Editing a minibinder against an IS200/IS605 family transposase

The target was an IS200/IS605 family transposase from the Terrabacteria group, possibly a single domain of it: MPKSCTYVYVHFVWATWDRQPFITPDIEEPIYQCIAEKCHELQCGLLVIGGIADHVHVLARLHPTVSIAKLAKGMKGGSSHLMTHMIKQATPFRWQGCYGAFSVSQSHVRSVNDYIKHQKQRHAQDKLWPLLETCEEYADPNL

The starting design was a 65-residue minibinder: MLSAEEKVRRFLKDYEGLYEILEKKPRYFKVRTPADPDDTSNIYIAEINFNKKGKMTEVLGRPEQ

This is the structural model for those sequences.
Amino acid sequence: MPKSCTYVYVHFVWATWDRQPFITPDIEEPIYQCIAEKCHELQCGLLVIGGIADHVHVLARLHPTVSIAKLAKGMKGGSSHLMTHMIKQATPFRWQGCYGAFSVSQSHVRSVNDYIKHQKQRHAQDKLWPLLETCEEYADPNL
Amino acid sequence: MLSAEEKVRRFLKDYEGLYEILEKKPRYFKVRTPADPDDTSNIYIAEINFNKKGKMTEVLGRPEQ
Repeated sequence: MPKSCTYVYVHFVWATWDRQPFITPDIEEPIYQCIAEKCHELQCGLLVIGGIADHVHVLARLHPTVSIAKLAKGMKGGSSHLMTHMIKQATPFRWQGCYGAFSVSQSHVRSVNDYIKHQKQRHAQDKLWPLLETCEEYADPNL
Repeated sequence: MLSAEEKVRRFLKDYEGLYEILEKKPRYFKVRTPADPDDTSNIYIAEINFNKKGKMTEVLGRPEQ
């Protein structure tokens, strides 16, 4: 089975509810490991995870039997459970319900991987690809 | 409250003049846009979905070519 012809690469992105900066450095590693384990459980290959305190990017290779929605919900659901146990606050942690998912051609896998790997630097320098940063709905401007 | 179309246009505000709405339905929009507003050679087709409550639920994209 040719690897490059039979593999689908997908860039996922999703944010914490209200963009709260809950993914601190000491929480980031366990959460990324949880997401990696969910990819493995669903037979999907993880290439890279990155992000900053309020959102996550994942580049993964989908297993042919796993839908984008199933993997996204598995990653978000498992990590949401873990986040709730790690963050001591009155209400349970939740992600935003929206997520972005972008298929990635073979020729762009490296550039997307580098984009995700360097998320903290890119945000600090405002060198972003806005389409690929969020599916967050803009809040109602009731100011 | 913003309409779904107004929400889509706000979502794409950094791409003004660069994107095209190819299809629109009450809870679904198909858009053609560069991924990077500074590099128009990498064009995506993005499908933006809303639920019955007017909330964006999925943004699904693929390269055009």

The site had two main parts. The target's strand from Tyr99 to Ser103 paired with the binder's fourth strand, backbone to backbone. Nearby, a target loop running from Trp129 through Pro130 and Leu131 to Glu137 met the binder's first helix and surrounding side chains.

All structures and effects on binding came from a model's predictions, and none was measured. A script made each candidate by editing the binder that was best so far, the incumbent.

We begin with glutamine in place of Pro37, a loop residue resting on the target's Pro130, and aspartate in place of Gly54, in a loop with no steady target contact. The predicted effect on binding was neutral, and the starting design stayed. Gln37 still lay against Pro130 and Asp54 found no partner, suggesting that this contact did not strictly require a proline ring.

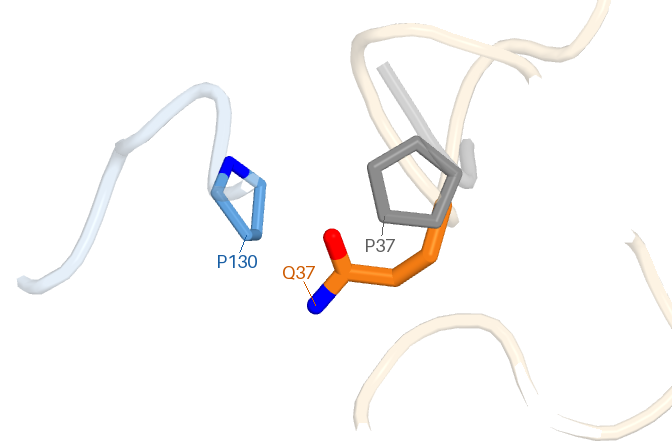
Glutamine in place of Pro37 beside the target's Pro130, with the old side chain gray, the new one orange and target residues blue. These views use one predicted model apiece and draw its polar contacts as dashes; some don't hold up in repeat predictions, and the text doesn't count them.

The next candidate had glutamate in place of Tyr15 and tryptophan in place of Leu60. From its loop, Tyr15 had covered the target's Pro130 and Leu131 and hydrogen-bonded to the Leu131 backbone; Leu60, on the fourth strand, had grazed the target's Ile68, Tyr99 and Ala101. The pair was expected to fall behind the incumbent. Trp60 settled against all those neighbors, and the binder's Lys13 gained a salt bridge to the target's Asp126, but Glu15 lost hold of the target. Giving up an aromatic ring on a nonpolar patch may have outweighed the gains.

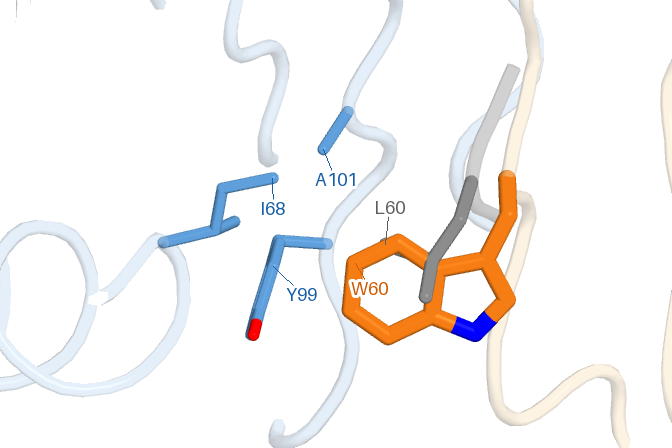
Tryptophan in place of Leu60, with the target's Ile68, Tyr99 and Ala101.

Then came glutamate in place of Lys7, a first-helix residue just reaching the target's Glu137, and glutamine in place of Asn42, a loop residue against the target's His108. Against the incumbent, predicted binding was about equivalent, and neither edit was kept. The longer Gln42 added a hydrogen bond to His108, while Glu7 brushed the target's Tyr138. An exposed hydrogen bond competes with water, which might explain the lack of gain.

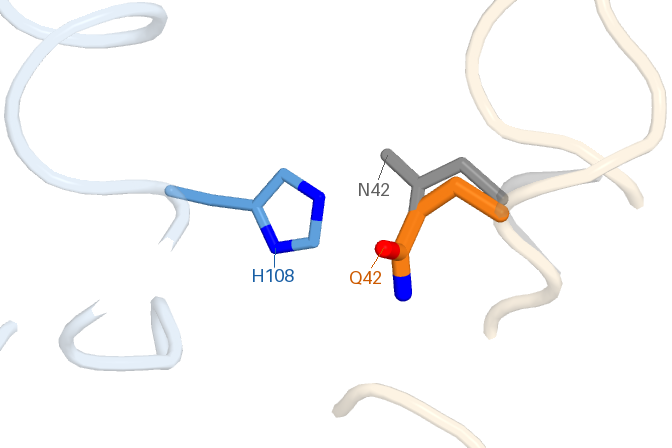
Glutamine in place of Asn42, with the target's His108.

Another candidate carried tyrosine in place of Phe11 and arginine in place of Lys55. Phe11, on the first helix, had leaned on the target's Leu131, Thr134 and Cys135, whereas Lys55 sat in a loop without a steady partner. This variant behaved in the model as a greatly improved binder and became the incumbent. Tyr11 stayed against Leu131 and hydrogen-bonded to its backbone; Arg55 made no lasting contact. A hydroxyl anchoring an already seated ring was the likelier explanation, though the edits were not separated.

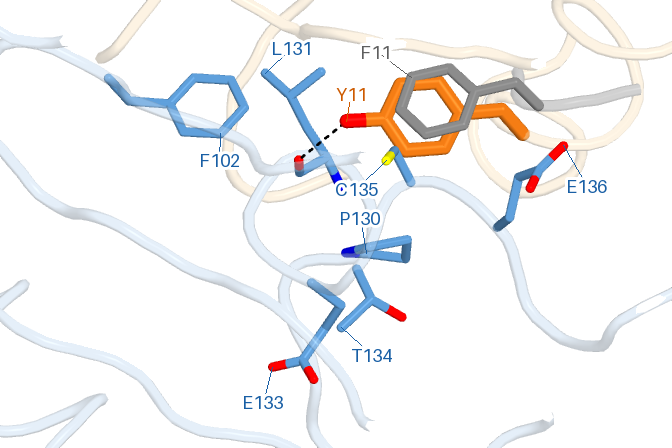
Tyrosine in place of Phe11, with the target's Phe102, Pro130, Leu131 and Glu133 through Glu136.

Leucine in place of that Arg55 was next combined with tyrosine in place of Pro63, which had rested on the target's Ser103 from the end of the fourth strand. The computed verdict was strongly unfavorable. The model could not place the binder reliably, leaving no contacts to interpret. Losing proline's backbone restraint, or a surface charge, could have contributed.

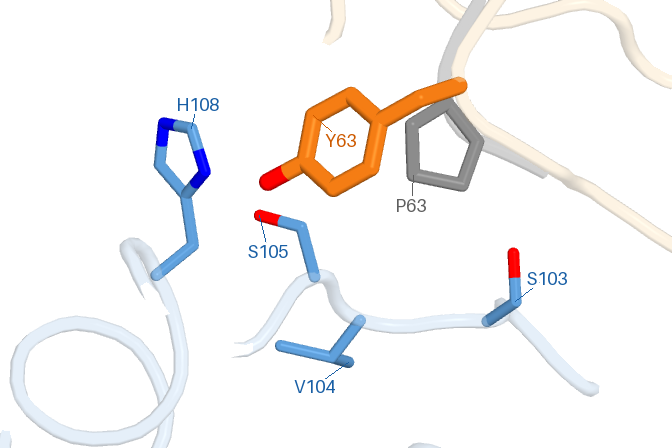
Tyrosine in place of Pro63, with the target's Ser103, Val104, Ser105 and His108.

We turn to tyrosine in place of Ser41, a loop residue with no regular contact, and leucine in place of Tyr44. From the third strand, Tyr44 had touched the target's Phe102 and Leu131 and hydrogen-bonded to the Ser103 backbone. This candidate was predicted to trail far behind the incumbent, and had no trustworthy bound arrangement. Leucine offers neither tyrosine's reach nor its hydroxyl, so it may have failed to link the two parts of the site.

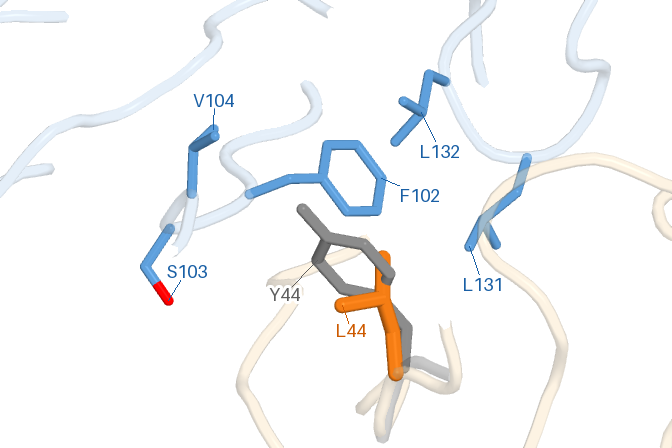
Leucine in place of Tyr44, laid onto the incumbent's pose, with the target's Phe102, Ser103, Val104, Leu131 and Leu132.

Isoleucine then went in place of both Thr33 and Val59. Thr33, on the second strand, had touched the target's Leu131; Val59, on the fourth, had paired with the target's Tyr99 and Ala101 backbone and lain against Phe102. Compared with the incumbent, modelled binding was weaker. Those contacts all survived, and Ile59 also reached the target's Cys135, so the contacts did not explain the decline.

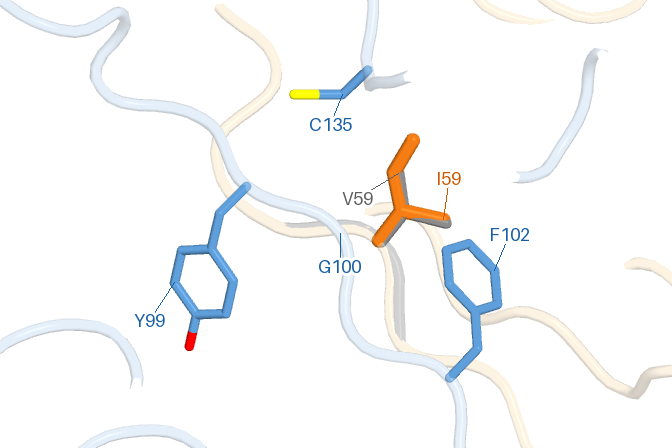
Isoleucine in place of Val59, with the target's Tyr99, Gly100, Phe102 and Cys135.

The following candidate put glutamate in place of Tyr11, the ring bonded to the target's Leu131, with histidine in place of Ser41 and asparagine in place of Arg55, both loop positions lacking steady contacts. It emerged as a severely compromised binder in the prediction. Glu11 touched the target's Thr134 but lost both the packing and the hydrogen bond at Leu131, while His41 and Asn55 remained unengaged. A carboxylate probably suited this nonpolar surface poorly, and it cannot donate to a backbone carbonyl.

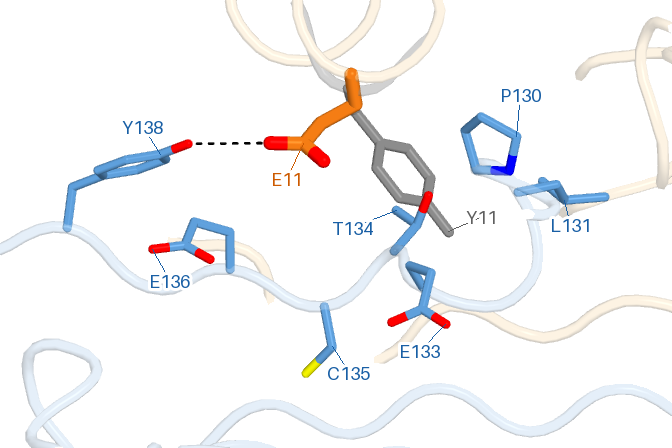
Glutamate in place of Tyr11, with the target's Pro130, Leu131, Glu133 through Glu136 and Tyr138.

Next were threonine in place of Pro34, aspartate in place of Tyr44 and glutamine in place of Arg55. Pro34, on the second strand, had skimmed the target's Leu131, Tyr44 had spanned Phe102, Ser103 and Leu131, and Arg55 had no fixed partner. The predicted effect was highly unfavorable, with no dependable docking. A short, charged side chain beside Phe102 was a plausible cause. Still, every candidate that removed Arg55 also fared badly, so a role for it could not be excluded.

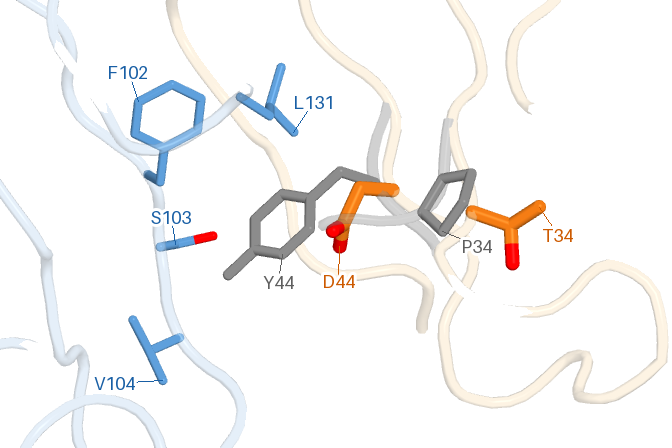
Aspartate in place of Tyr44 and threonine in place of Pro34, laid onto the incumbent's pose, with the target's Phe102, Ser103, Val104 and Leu131.

Tyrosine in place of Pro37, the neighbor of the target's Pro130, arrived with isoleucine in place of Glu58, a fourth-strand residue that had lain along the target's Tyr99 and hydrogen-bonded to it. The model put this pair far behind the incumbent and found no convincing position for the binder. Isoleucine cannot supply that side-chain hydrogen bond, and although glutamine had been tolerated at position 37, a bulky ring might not have fitted.

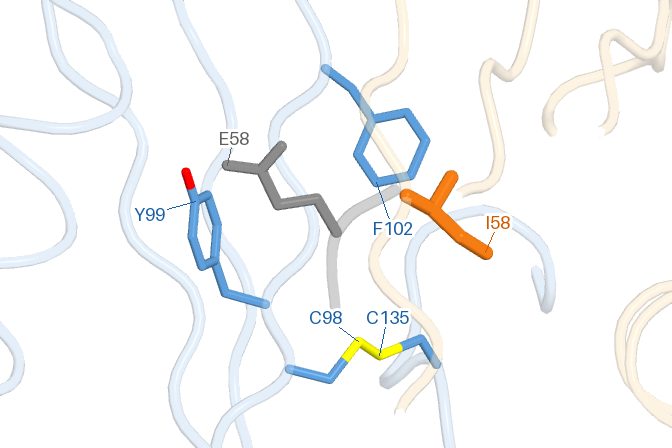
Isoleucine in place of Glu58, laid onto the incumbent's pose, with the target's Cys98, Tyr99, Phe102 and Cys135.

Consider now proline in place of Ala4 and lysine in place of Arg10, first-helix residues without steady contacts, together with valine in place of Ala35, a loop residue touching the target's Leu132. Relative to the incumbent, predicted binding was stronger, and all three edits were carried forward. Val35 reached both Leu131 and Leu132, Lys10 approached the target's Glu137, and Pro4 stayed clear. The binder's Lys7 also formed a salt bridge with the target's Glu136. Fuller nonpolar packing and better charge pairing could each have helped.

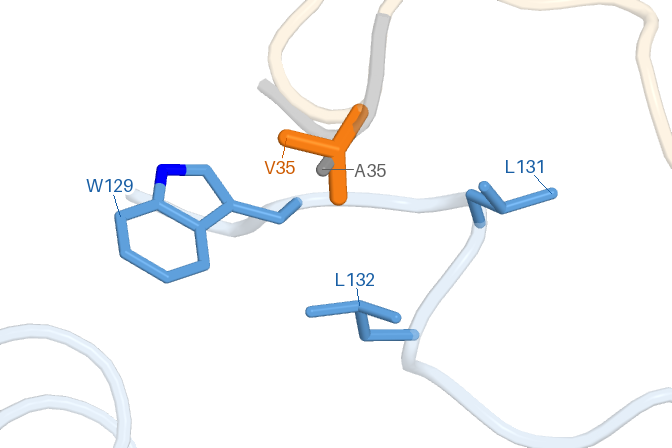
Valine in place of Ala35, with the target's Trp129, Leu131 and Leu132.

After that came valine in place of Thr33, which touched the target's Leu131, and valine in place of Ala46, which hardly reached it from the third strand. The variant was modelled as an improved binder and took over as incumbent. Val33 kept its contact, and Val46 met both Leu131 and the target's Phe102, while the binder's Val35 and Tyr44 let go of Leu131 and Val35 gained the target's Trp129. Valine suits strands, and here it probably filled a hydrophobic gap, though neither edit was tried alone.

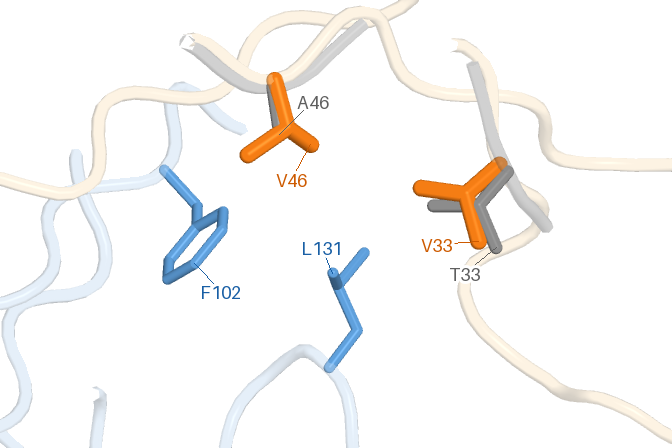
Valine in place of both Ala46 and Thr33, with the target's Phe102 and Leu131.

At the end of the fourth strand, histidine in place of Arg62 accompanied asparagine in place of Pro63. Both old residues had grazed the target's Ser103, and Pro63 also Ser105. The computed effect on binding was unfavorable. His62 remained marginal and Asn63 hydrogen-bonded to Ser105, but a salt bridge that the incumbent made between its Lys10 and the target's Glu137 disappeared. The new bonds may not have repaid that loss or a more flexible backbone.

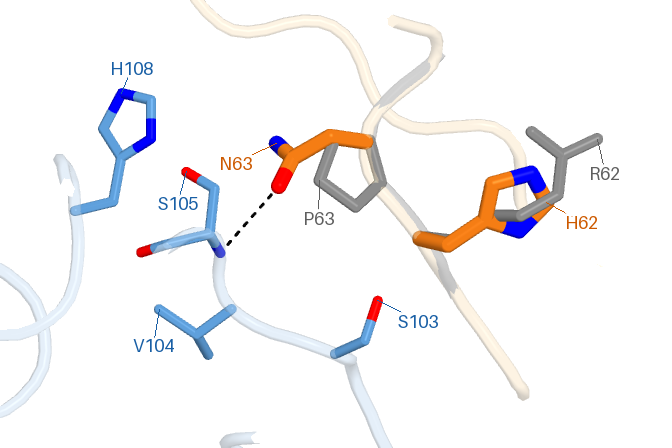
Asparagine in place of Pro63 and histidine in place of Arg62, with the target's Ser103, Val104, Ser105 and His108.

In and just before the first helix, a candidate had methionine in place of Leu2, glutamine in place of Lys7 and arginine in place of Lys10. Leu2 and Lys7 had only brushed the target's Glu137 and Glu136, respectively, while Lys10 held the salt bridge. It was expected to come out about level, and the incumbent remained. Met2 and Gln7 made no steady contacts, and Arg10 lay against the target's Tyr138 instead. The salt bridge thus seemed replaceable.

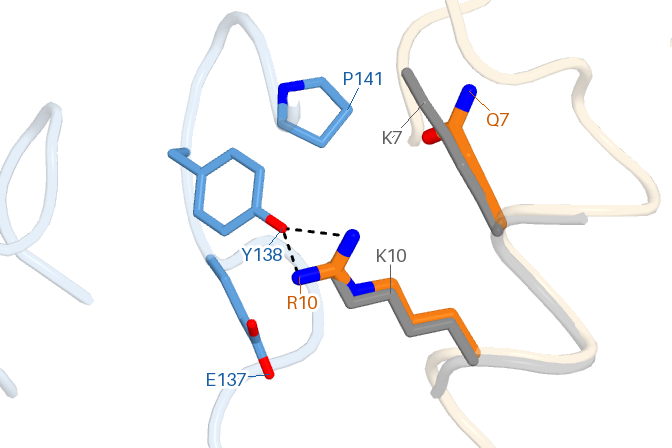
Arginine in place of Lys10 and glutamine in place of Lys7, with the target's Glu137, Tyr138 and Pro141.

Then we had isoleucine in place of Asp14, a loop residue on the target's Pro130, and alanine in place of Gly61, whose fourth-strand backbone paired with the target's Ala101 and Ser103. Set against the incumbent, predicted binding was much weaker. Ile14 kept its contact, and Ala61 kept the pairing while pressing on the target's Phe102. The binder's Val46 lost Phe102, however, and Tyr44 no longer packed against Ser103. Even a methyl group may have crowded this junction, although Ile14 could have shared responsibility.

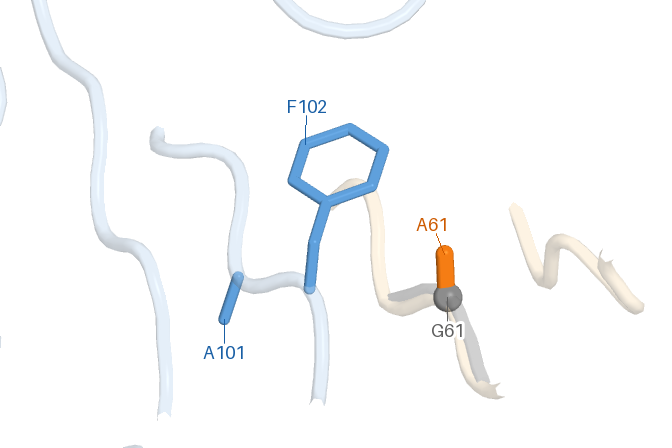
Alanine in place of Gly61, with the target's Ala101 and Phe102.

Back on the first helix, alanine in place of Lys7 joined phenylalanine in place of Leu12; the old residues had lightly touched the target's Glu136 and Leu131, respectively. The prediction described a compromised binder. Ala7 had no partner, and Phe12 settled on Leu131, while the binder's Tyr11 shifted its packing to the target's Thr134 and Lys10 lost its salt bridge. The added ring may have displaced the one already there.

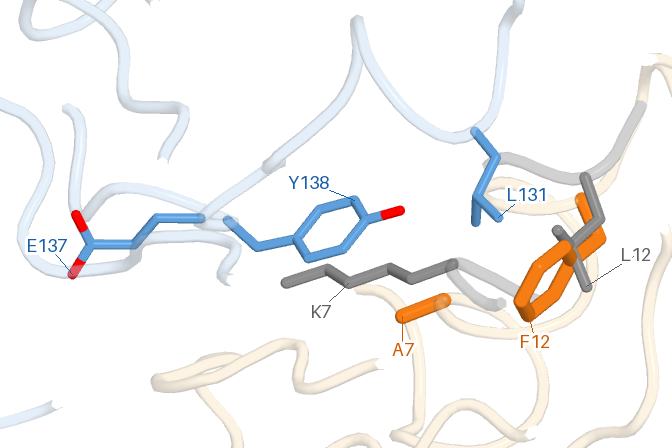
Alanine in place of Lys7 and phenylalanine in place of Leu12, with the target's Leu131, Glu137 and Tyr138.

Phenylalanine in place of Tyr11 came with glycine in place of Asn42 and tyrosine in place of Arg62. Tyr11 had bonded to the target's Leu131 and touched Cys135, Asn42 had rested on His108, and Arg62 had skimmed Ser103. The predicted effect was strongly unfavorable. Phe11 still packed but lacked the hydrogen bond, Gly42 left His108, and Tyr62 stayed peripheral. This was consistent with the hydroxyl mattering, without isolating it.

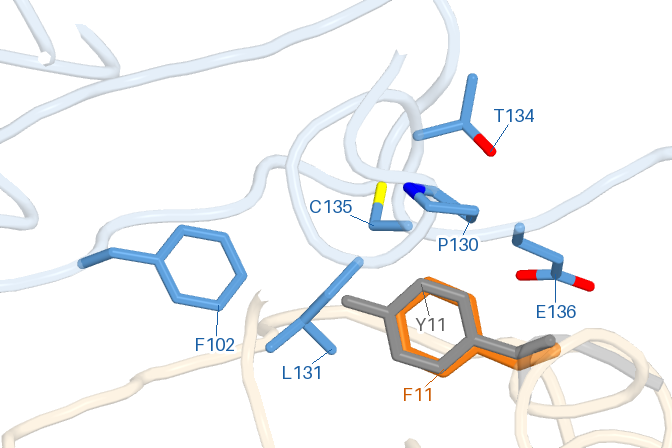
Phenylalanine in place of Tyr11, with the target's Phe102, Pro130, Leu131 and Thr134 through Glu136.

A further candidate had alanine in place of Val35, glutamate in place of Asp36 and asparagine in place of Pro63. Val35 had nestled against the target's Trp129 and Leu132, its loop neighbor Asp36 had hydrogen-bonded to Trp129, and Pro63 had grazed Ser103 and Ser105. It was expected to land far behind the incumbent. Ala35 scarcely reached the target and Glu36 lost the hydrogen bond, while Asn63 bonded to the Ser105 backbone. A looser grip around Trp129 probably contributed.

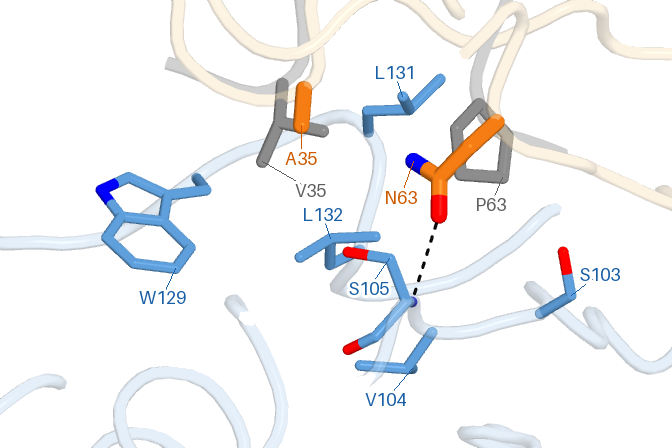
Alanine in place of Val35 and asparagine in place of Pro63, with the target's Ser103 through Ser105, Trp129, Leu131 and Leu132.

The best design overall was therefore the incumbent established by valine at positions 33 and 46: MLSPEEKVRKYLKDYEGLYEILEKKPRYFKVRVPVDPDDTSNIYIVEINFNKKGRMTEVLGRPEQ

It also carried Pro4, Lys10, Tyr11, Val35 and Arg55. Its interface was modelled with confidence, and its predicted binding was far better than the starting design's.

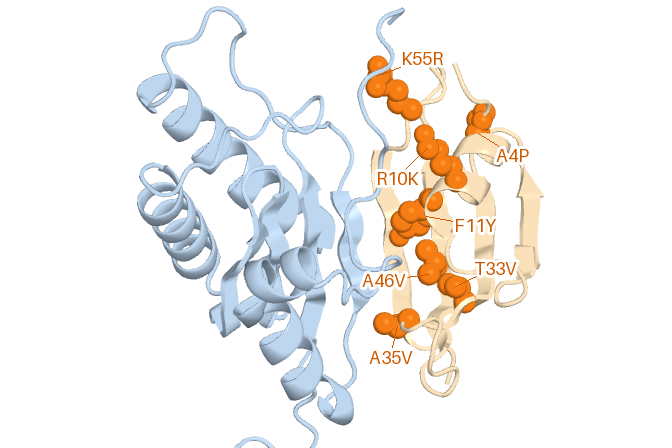
The whole final complex, with the target pale blue, the binder pale orange and side chains that differ from the start as orange spheres.

What did this target want, with the caution that edits always came in groups? The predictions favored a binder strand, residues 57 to 61, paired with the target's Tyr99 to Ser103, with glutamate at 58, valine at 59 and glycine at 61. They favored tyrosines at binder positions 11, 15 and 44, each offering a ring for packing and a hydrogen bond to the target's backbone. Compact valines at 33, 35 and 46 suited the surface formed by the target's Phe102, Trp129, Leu131 and Leu132, with Asp36 bonding to Trp129.

The predictions ran against acidic replacements for those tyrosines, extra bulk at binder positions 12, 59 and 61, and candidates that gave up Arg55 or Pro63. New polar contacts at the rim brought no clear predicted gain, so the model favored a close fit around the target's Phe102 and Leu131 over simply adding contacts.